User: The target is a bacterial DUF503 domain-containing protein, and the binder is a nanobody. What is the site like?

Target: MTTHRPPQLHVAVVRVELHIPHSRSLKEKRAALKPVVEGLRHRFALSVAEAGYQDTWQRALIGVAVVSGSHGHAAEIVDTVERWIWSRPDVEVSAFACQWSEWEPEE

Starting nanobody: QWQLVESGGGLVQAGGSLRLSCTASGFTVRDQRMGWYRQTAGNEREWVAFISYGDGTYYADSVKGRFTISRDNAKNTVYLQMNSLKPEDTAVYYCATGNGGYYRDERSYTYWGQGTPVTVSS

Predicted complex (target, then binder):
């Protein structure tokens, strides 16, 4: 009798560092960053957190989580997110990193 | 630790072809974006090609249509197929990966191979 392997979850956690070159206050930073964070949440329906540099006028750290039933599908989403962020006005991507996990139910 | 090792370079006549290989250890090429660069003596490294997380491919204008980047996840290897080679393609070729911003900026890459020399004779 063949044991059926349960489906795996594929998770990508994306770390994005942004530079906001024309920001001269936390208020200006928030205005530049808001379309990016809201776009990731609404356009791509992804989990998004502003995770660092909250007190810095010209830097932001954004975390993004992607889950899918396949690595390839998650990777396509990560690519699309990366290209979309590159095209955003008022921010520059200074770092983009992705870590991958596969979830198995016995942990 | 993460390492990259290039191979497949050599001497070839103009119009010929070579396939360069970049084998990774310490990480899975499936999970990374990867680039190829080249450098001639006394010059800065020049971006050649890039493969994204989802296998999107990008090329410098000087090599577009002649070079193809690809990867083989089973061999943990990235390739650069170089066709219709010209003498100006003579350089040391490096593969690289990293967590920087823009893929054409060499400062985006923190891990580099040792390089494989390619000479294209006229």
């Amino acid at each position: 009798m063949t044991t059926h392997r349960p489906p795996q979850l594929h998770v990508a956690v994306v770390r994005v560092e942004l530079h906001i070159p024309h920001s001269r206050s936390l208020k200006e930073k928030r205005a530049a960053l808001k379309p990016v964070v809201e776009g990731l949440r609404h356009r791509f329906a992804l989990s998004v957190a502003e995770a660092g540099y909250q007190d810095t006028w010209q830097r932001a750290l954004i975390g993004v989580a992607v889950v899918s039933g396949s690595h390839g599908h998650a990777a396509e989403i990560v690519d699309t997110v990366e290209r979309w962020i590159w095209s955003r006005p008022d921010v520059e991507v200074s770092a983009f990193a992705c870590q991958w996990s596969e979830w198995e139910p016995e942990e | 630790q993460w390492q990259l090792v290039e191979s497949g370079g050599g001497l070839v006549q103009a119009g010929g072809s070579l396939r360069l290989s970049c084998t990774a250890s310490g990480f899975t090429v499936r999970d990374q974006r990867m680039g190829w660069y080249r450098q001639t003596a006394g010059n800065e490294r020049e971006w050649v090609a890039f493969i994204s997380y989802g296998d999107g491919t990008y090329y410098a204008d000087s090599v577009k249509g002649r070079f193809t980047i690809s990867r083989d996840n089973a061999k943990n290897t990235v390739y650069l197929q170089m066709n219709s080679l010209k003498p100006e393609d003579t350089a040391v070729y490096y593969c690289a990966t990293g967590n920087g911003g823009y893929y054409r900026d060499e400062r985006s890459y923190t891990y580099w191979g040792q390089g494989t020399p390619v000479t294209v004779s006229s």

Expert: The target offers a helical part, including His71, Asp79, Glu82, Arg83 and Trp86, beside a strand running from Val93 to Glu102. All structures and binding outcomes here are computed predictions, not measurements. Numbering is sequential along each chain, not by an antibody scheme.

User: Does the nanobody bind better or worse with serine in place of Asp31, glutamine in place of Asn99 and serine in place of Gly100?

Expert: Far worse; predicted binding drops, and no reliable complex emerges. Originally, Asp31 contacts the target's His71 and Trp100, while Asn99 and Gly100 pair backbone to backbone with its Phe96. No single mutation can be blamed.

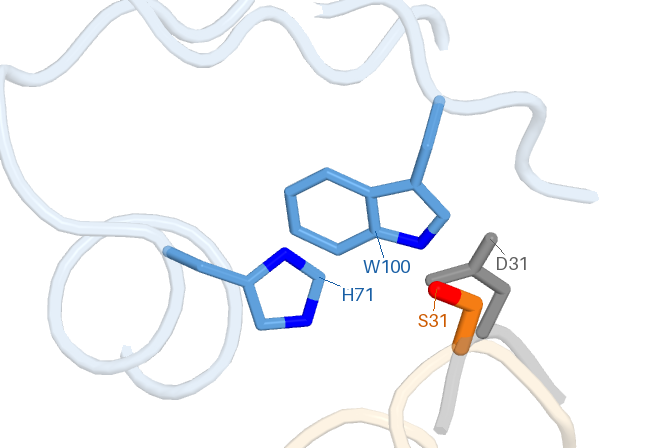
Serine in place of Asp31, old side chain gray and new orange, with target His71 and Trp100 in blue. Dashes in these pictures mark polar contacts in a single prediction; the text goes by what most predictions agree on, which may be fewer bonds.

User: Characterise the effect of isoleucine in place of Tyr103.

Expert: Strongly unfavourable: modelled binding suffers. This CDR3 tyrosine rests against the target's Trp86, and with isoleucine the binder's placement becomes uncertain. A flat aromatic ring probably suits that tryptophan better.

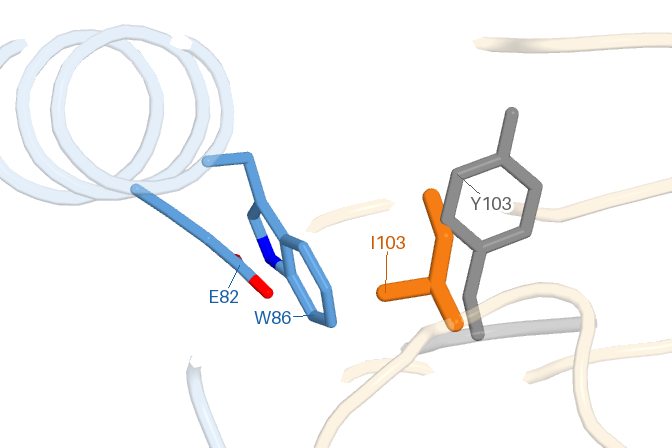
Isoleucine in place of Tyr103, with target Glu82 and Trp86.

User: Would you keep phenylalanine in place of Asp31, arginine in place of Gly56 and isoleucine in place of Gly100?

Expert: Drop them; expected binding falls sharply, with no dependable pose. Asp31 and Gly100 hydrogen-bond to the target, and Gly56 grazes its Asp79. All three replacements add bulk, so crowding is plausible.

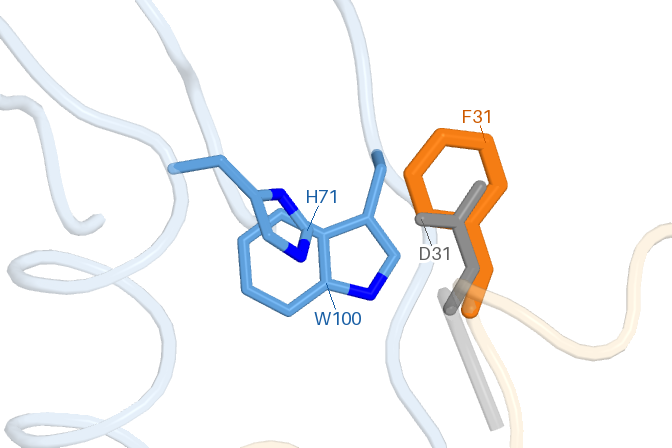
Phenylalanine in place of Asp31, with target His71 and Trp100.

User: I'm considering ordering glycine in place of Ser52, asparagine in place of Asp55 and tyrosine in place of Gly56. Better or worse?

Expert: Better; predicted binding improves, making this the best design so far. In CDR2, position 52 gives up its hydrogen bond to target Asp79, but Tyr56 bonds to that aspartate through its backbone and lies against it and target Arg83. Asn55 also removes a negative charge near an acidic patch. Any of these changes may contribute.

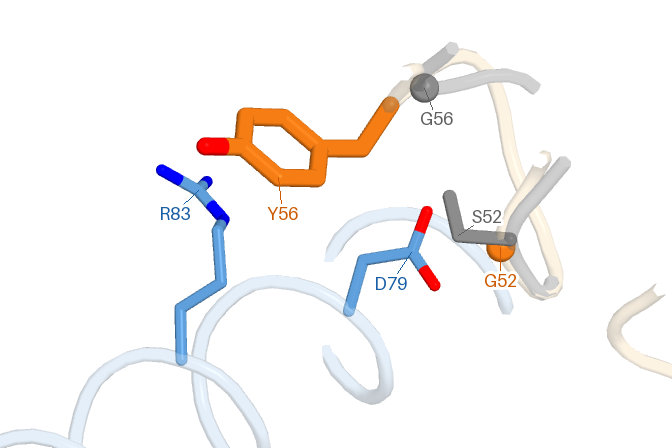
Tyrosine in place of Gly56 and glycine in place of Ser52, with target Asp79 and Arg83.

User: On that design, what is the effect of leucine in place of Asp31, serine in place of Gly100 and aspartate in place of Tyr102?

Expert: Very unfavourable: computed binding suffers. Leu31 still meets target Trp100, and Asp102 still meets target Trp86. However, binder positions 99 and 100 lose their backbone bonds to target Phe96, and the binder's Tyr53 leaves that ring, suggesting a disturbed grip on the strand.

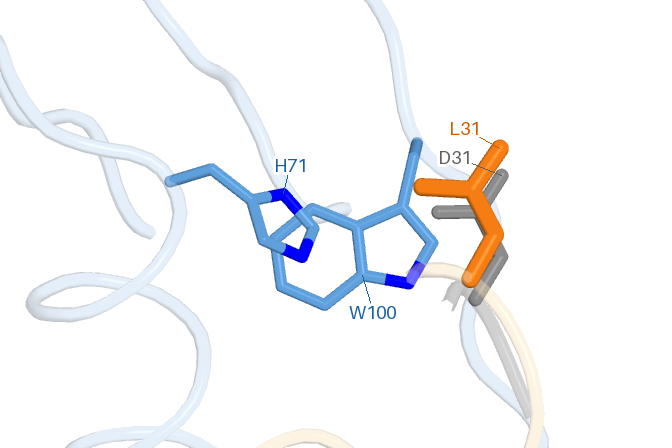
Leucine in place of Asp31, with target His71 and Trp100.

User: Keep or drop serine in place of Tyr56?

Expert: Keep it; predicted binding improves, so this becomes the best design so far. Serine trades packing against target Arg83 for hydrogen bonds to both Asp79 and Arg83, and its small hydroxyl seems well suited to that charged pair. The binder's Asn55 also gains bonds to target Glu76 and Asp79.

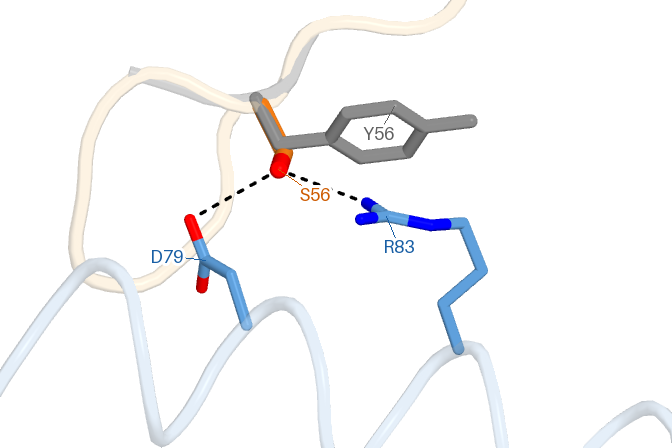
Serine in place of Tyr56, with target Asp79 and Arg83.

User: Is binding better or worse with glycine in place of both Asn55 and Ser56, plus serine in place of Gly100?

Expert: Much worse in the prediction, which finds no convincing pose. The variant removes side chains that bond to target Glu76, Asp79 and Arg83, and alters a glycine paired with the strand, so two regions may suffer together.

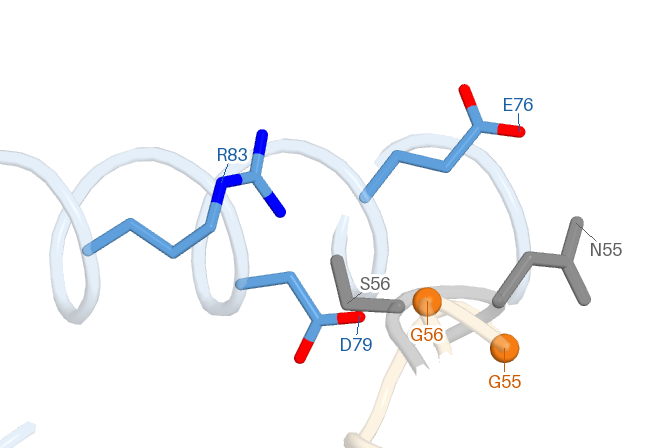
Glycine in place of Ser56 and Asn55, with target Glu76, Asp79 and Arg83.

User: Characterise serine in place of Arg30, tyrosine in place of Gly101 and phenylalanine in place of Tyr102.

Expert: Highly unfavourable: expected binding drops, and the binder cannot be placed reliably. Serine cannot reproduce Arg30's salt bridge to target Glu102. A ring may also fit poorly where Gly101's backbone bonds to target Trp86 and Ser94. Phenylalanine looks milder, but is not tested alone.

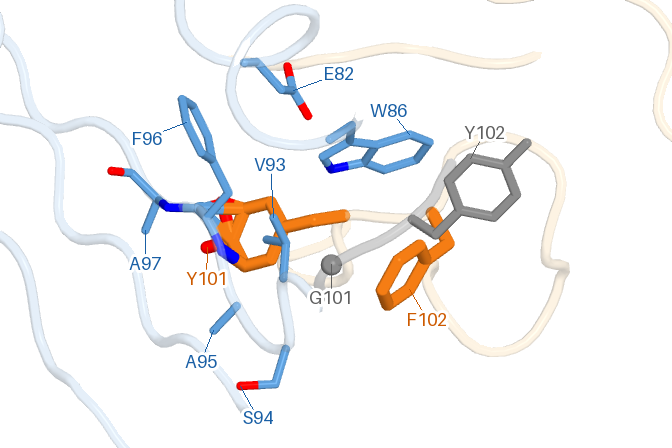
Tyrosine in place of Gly101 and phenylalanine in place of Tyr102, with target Trp86, Ser94 and their neighbours.

User: Would you keep tyrosine in place of Gly52, methionine in place of Tyr53 and arginine in place of Tyr103?

Expert: Drop them; modelled binding suffers badly. Tyr52 gains packing against target Asp79 and Glu82, but Met53 lacks the old ring's contacts with target Val78 and Phe96, and Arg103 lets go of target Trp86. Several hydrogen bonds also vanish. The losses apparently outweigh the gain.

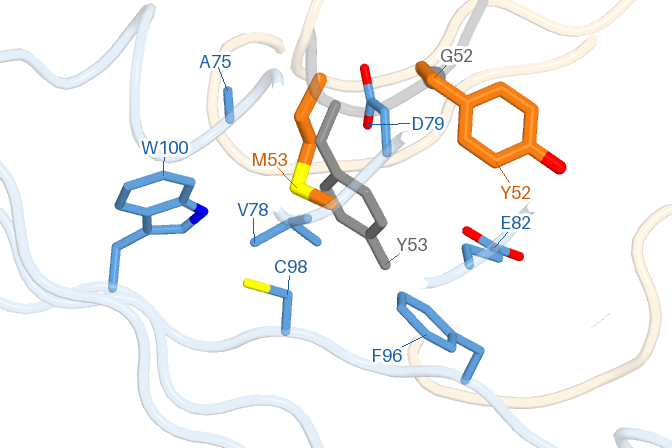
Methionine in place of Tyr53 and tyrosine in place of Gly52, with target residues including Val78, Asp79, Phe96 and Cys98.

User: Better or worse with alanine in place of Asp31, arginine in place of Tyr53 and isoleucine in place of Tyr102?

Expert: Far worse; predicted binding drops, leaving no trustworthy pose. Arginine would bring charge to the target's hydrophobic Val78, Phe96 and Cys98. That is one suspect, alongside losing Asp31's bond to target His71 and Tyr102's ring against target Trp86.

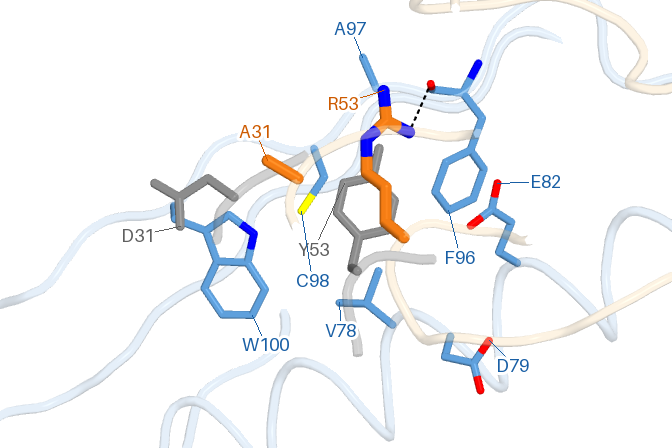
Arginine in place of Tyr53 and alanine in place of Asp31, with target residues including Val78, Phe96, Cys98 and Trp100.

User: What is the effect of alanine in place of Gly54, arginine in place of Ser56 and aspartate in place of Gly101?

Expert: Strongly unfavourable: computed binding suffers, and the arrangement is uncertain. Both glycines bond to the target through their backbones, perhaps leaving little room for side chains. Arginine could also be repelled by target Arg83.

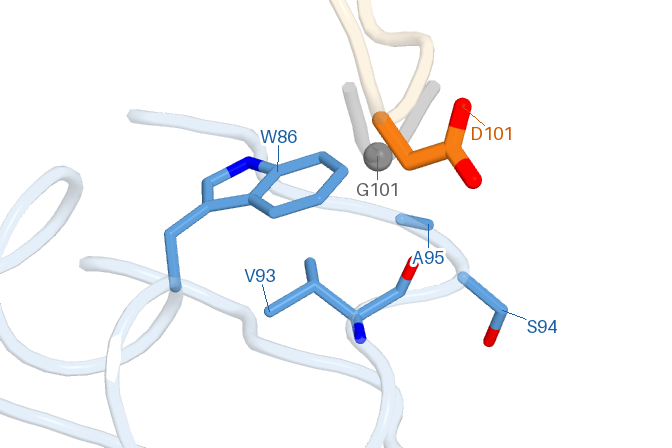
Aspartate in place of Gly101, with target Trp86, Val93, Ser94 and Ala95.

User: Keep or drop lysine in place of Arg33, tyrosine in place of Ser56 and glutamate in place of Tyr58?

Expert: Keep them; predicted binding improves, giving a new best design so far. Lys33 preserves the salt bridge to target Glu82 and the bond to its Phe96 backbone. Tyr56 now reaches target Trp86, which position 58 vacates. The binder's Tyr53 gains a bond to Phe96, while its Gly100 loses one. Since serine beats tyrosine earlier, the preference at 56 may depend on its neighbours.

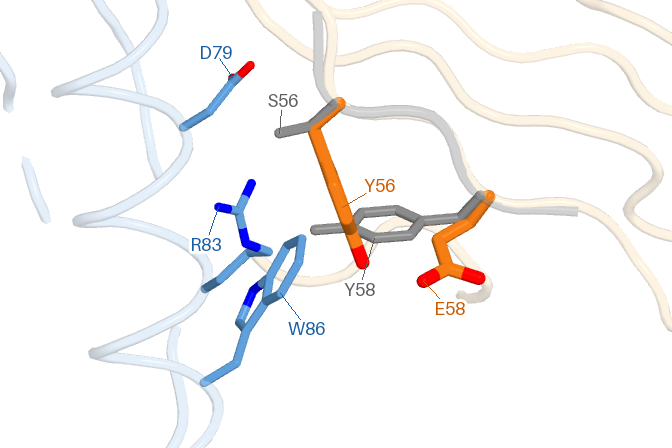
Tyrosine in place of Ser56 and glutamate in place of Tyr58, with target Asp79, Arg83 and Trp86.

User: Is glycine in place of Tyr56 better or worse?

Expert: Worse; expected binding drops. The backbone bond to target Asp79 survives, but packing against Asp79, Arg83 and Trp86 disappears. A new salt bridge from binder Glu58 to target Arg83 apparently cannot compensate.

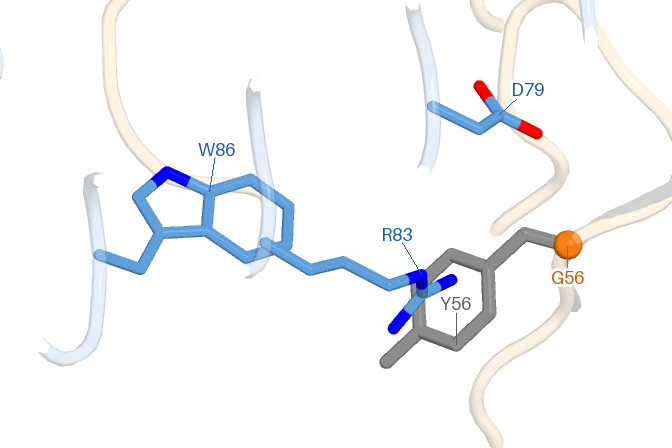
Glycine in place of Tyr56, with target Asp79, Arg83 and Trp86.

User: Characterise asparagine in place of both Tyr53 and Gly54, with leucine in place of Gly100.

Expert: Very unfavourable: modelled binding suffers, and no credible complex forms. Small, polar asparagine is unlikely to cover the target's hydrophobic patch as Tyr53 does, and replacing two glycines may strain or crowd the loops.

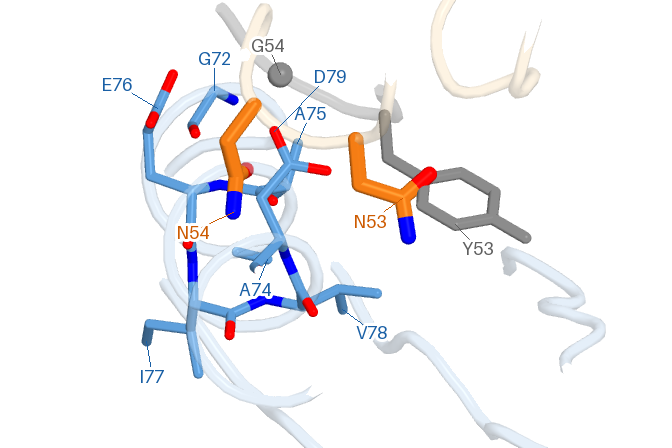
Asparagine in place of Tyr53 and Gly54, laid onto the earlier design's pose, with target residues including Ala75, Val78 and Asp79.

User: Would you keep proline in place of Thr28?

Expert: Either way; predicted binding hardly shifts, so threonine stays. Neither residue makes lasting contact with the target from this CDR1 position, and the gains and losses elsewhere seem to balance.

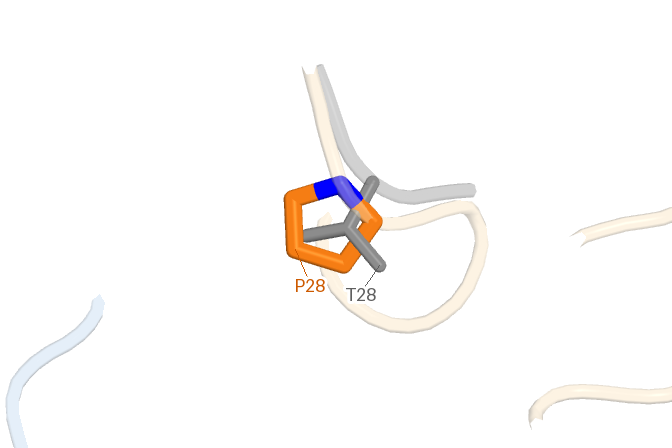
Proline in place of Thr28, with no target residue near enough to draw.

User: Better or worse with phenylalanine in place of Tyr53, tyrosine in place of Asn55 and tryptophan in place of Asn99?

Expert: Much worse; computed binding drops. Positions 55 and 99 lose their bonds to target Glu76 and Phe96, and Phe53 lands on target Ala45, outside the site. The binder appears displaced, so this says little about Tyr53's hydroxyl alone.

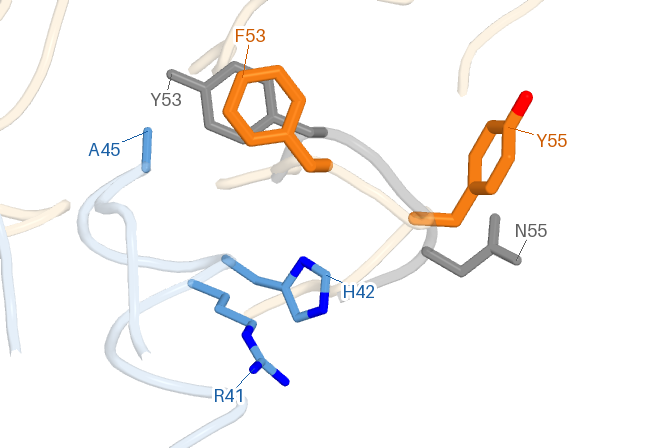
Phenylalanine in place of Tyr53 and tyrosine in place of Asn55, the old binder laid onto the new pose, with target Arg41, His42 and Ala45.

User: What is the effect of leucine in place of Asp31, arginine in place of Lys33 and aspartate in place of Asn99?

Expert: Unfavourable: predicted binding suffers. Asp99 retains asparagine's contacts, but Leu31 cannot make aspartate's bond to target His71. Arg33 keeps the salt bridge, yet both it and binder Tyr53 lose their bonds to the target's Phe96 backbone. The responsible mutation remains unclear.

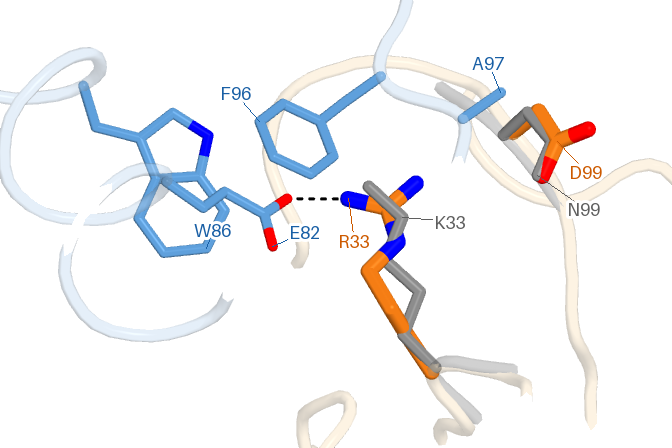
Aspartate in place of Asn99 and arginine in place of Lys33, with target Glu82, Trp86, Phe96 and Ala97.

User: Which design is best overall?

Expert: The one carrying Lys33, Gly52, Asn55, Tyr56 and Glu58. It is predicted to bind far better than the start, with a confidently modelled interface.

Final nanobody: QWQLVESGGGLVQAGGSLRLSCTASGFTVRDQKMGWYRQTAGNEREWVAFIGYGNYTEYADSVKGRFTISRDNAKNTVYLQMNSLKPEDTAVYYCATGNGGYYRDERSYTYWGQGTPVTVSS

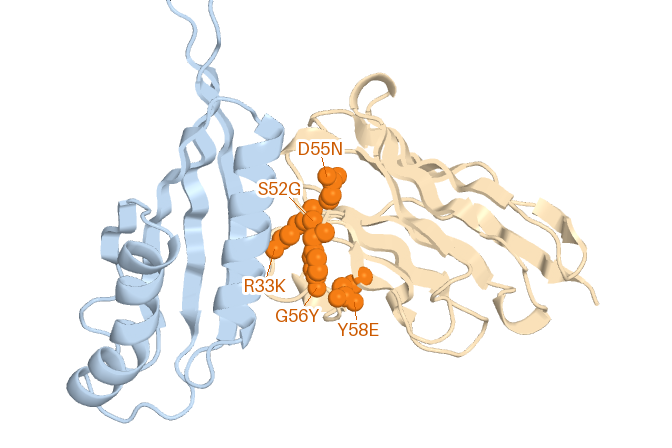
The final complex, target pale blue and binder pale orange, with side chains that differ from the start as orange spheres.

User: What does this target want from a binder?

Expert: The predictions favour positive charges at binder positions 30 and 33, facing target Glu102 and Glu82, and a hydrogen-bonding side chain at 31 for its His71. In CDR2, they favour tyrosine at 53 on the hydrophobic patch, asparagine at 55 for target Glu76, and serine or tyrosine at 56, depending on context, to engage target Asp79 and Arg83. In CDR3, they favour backbone pairing with the strand and tyrosines at 102 and 103 against target Trp86.

Single mutations argue against isoleucine at 103 and glycine at 56. Combined mutations suggest, less firmly, avoiding replacement of the binder's Asp31, Tyr53 or Asn99, or adding side chains at its glycines 54, 100 and 101.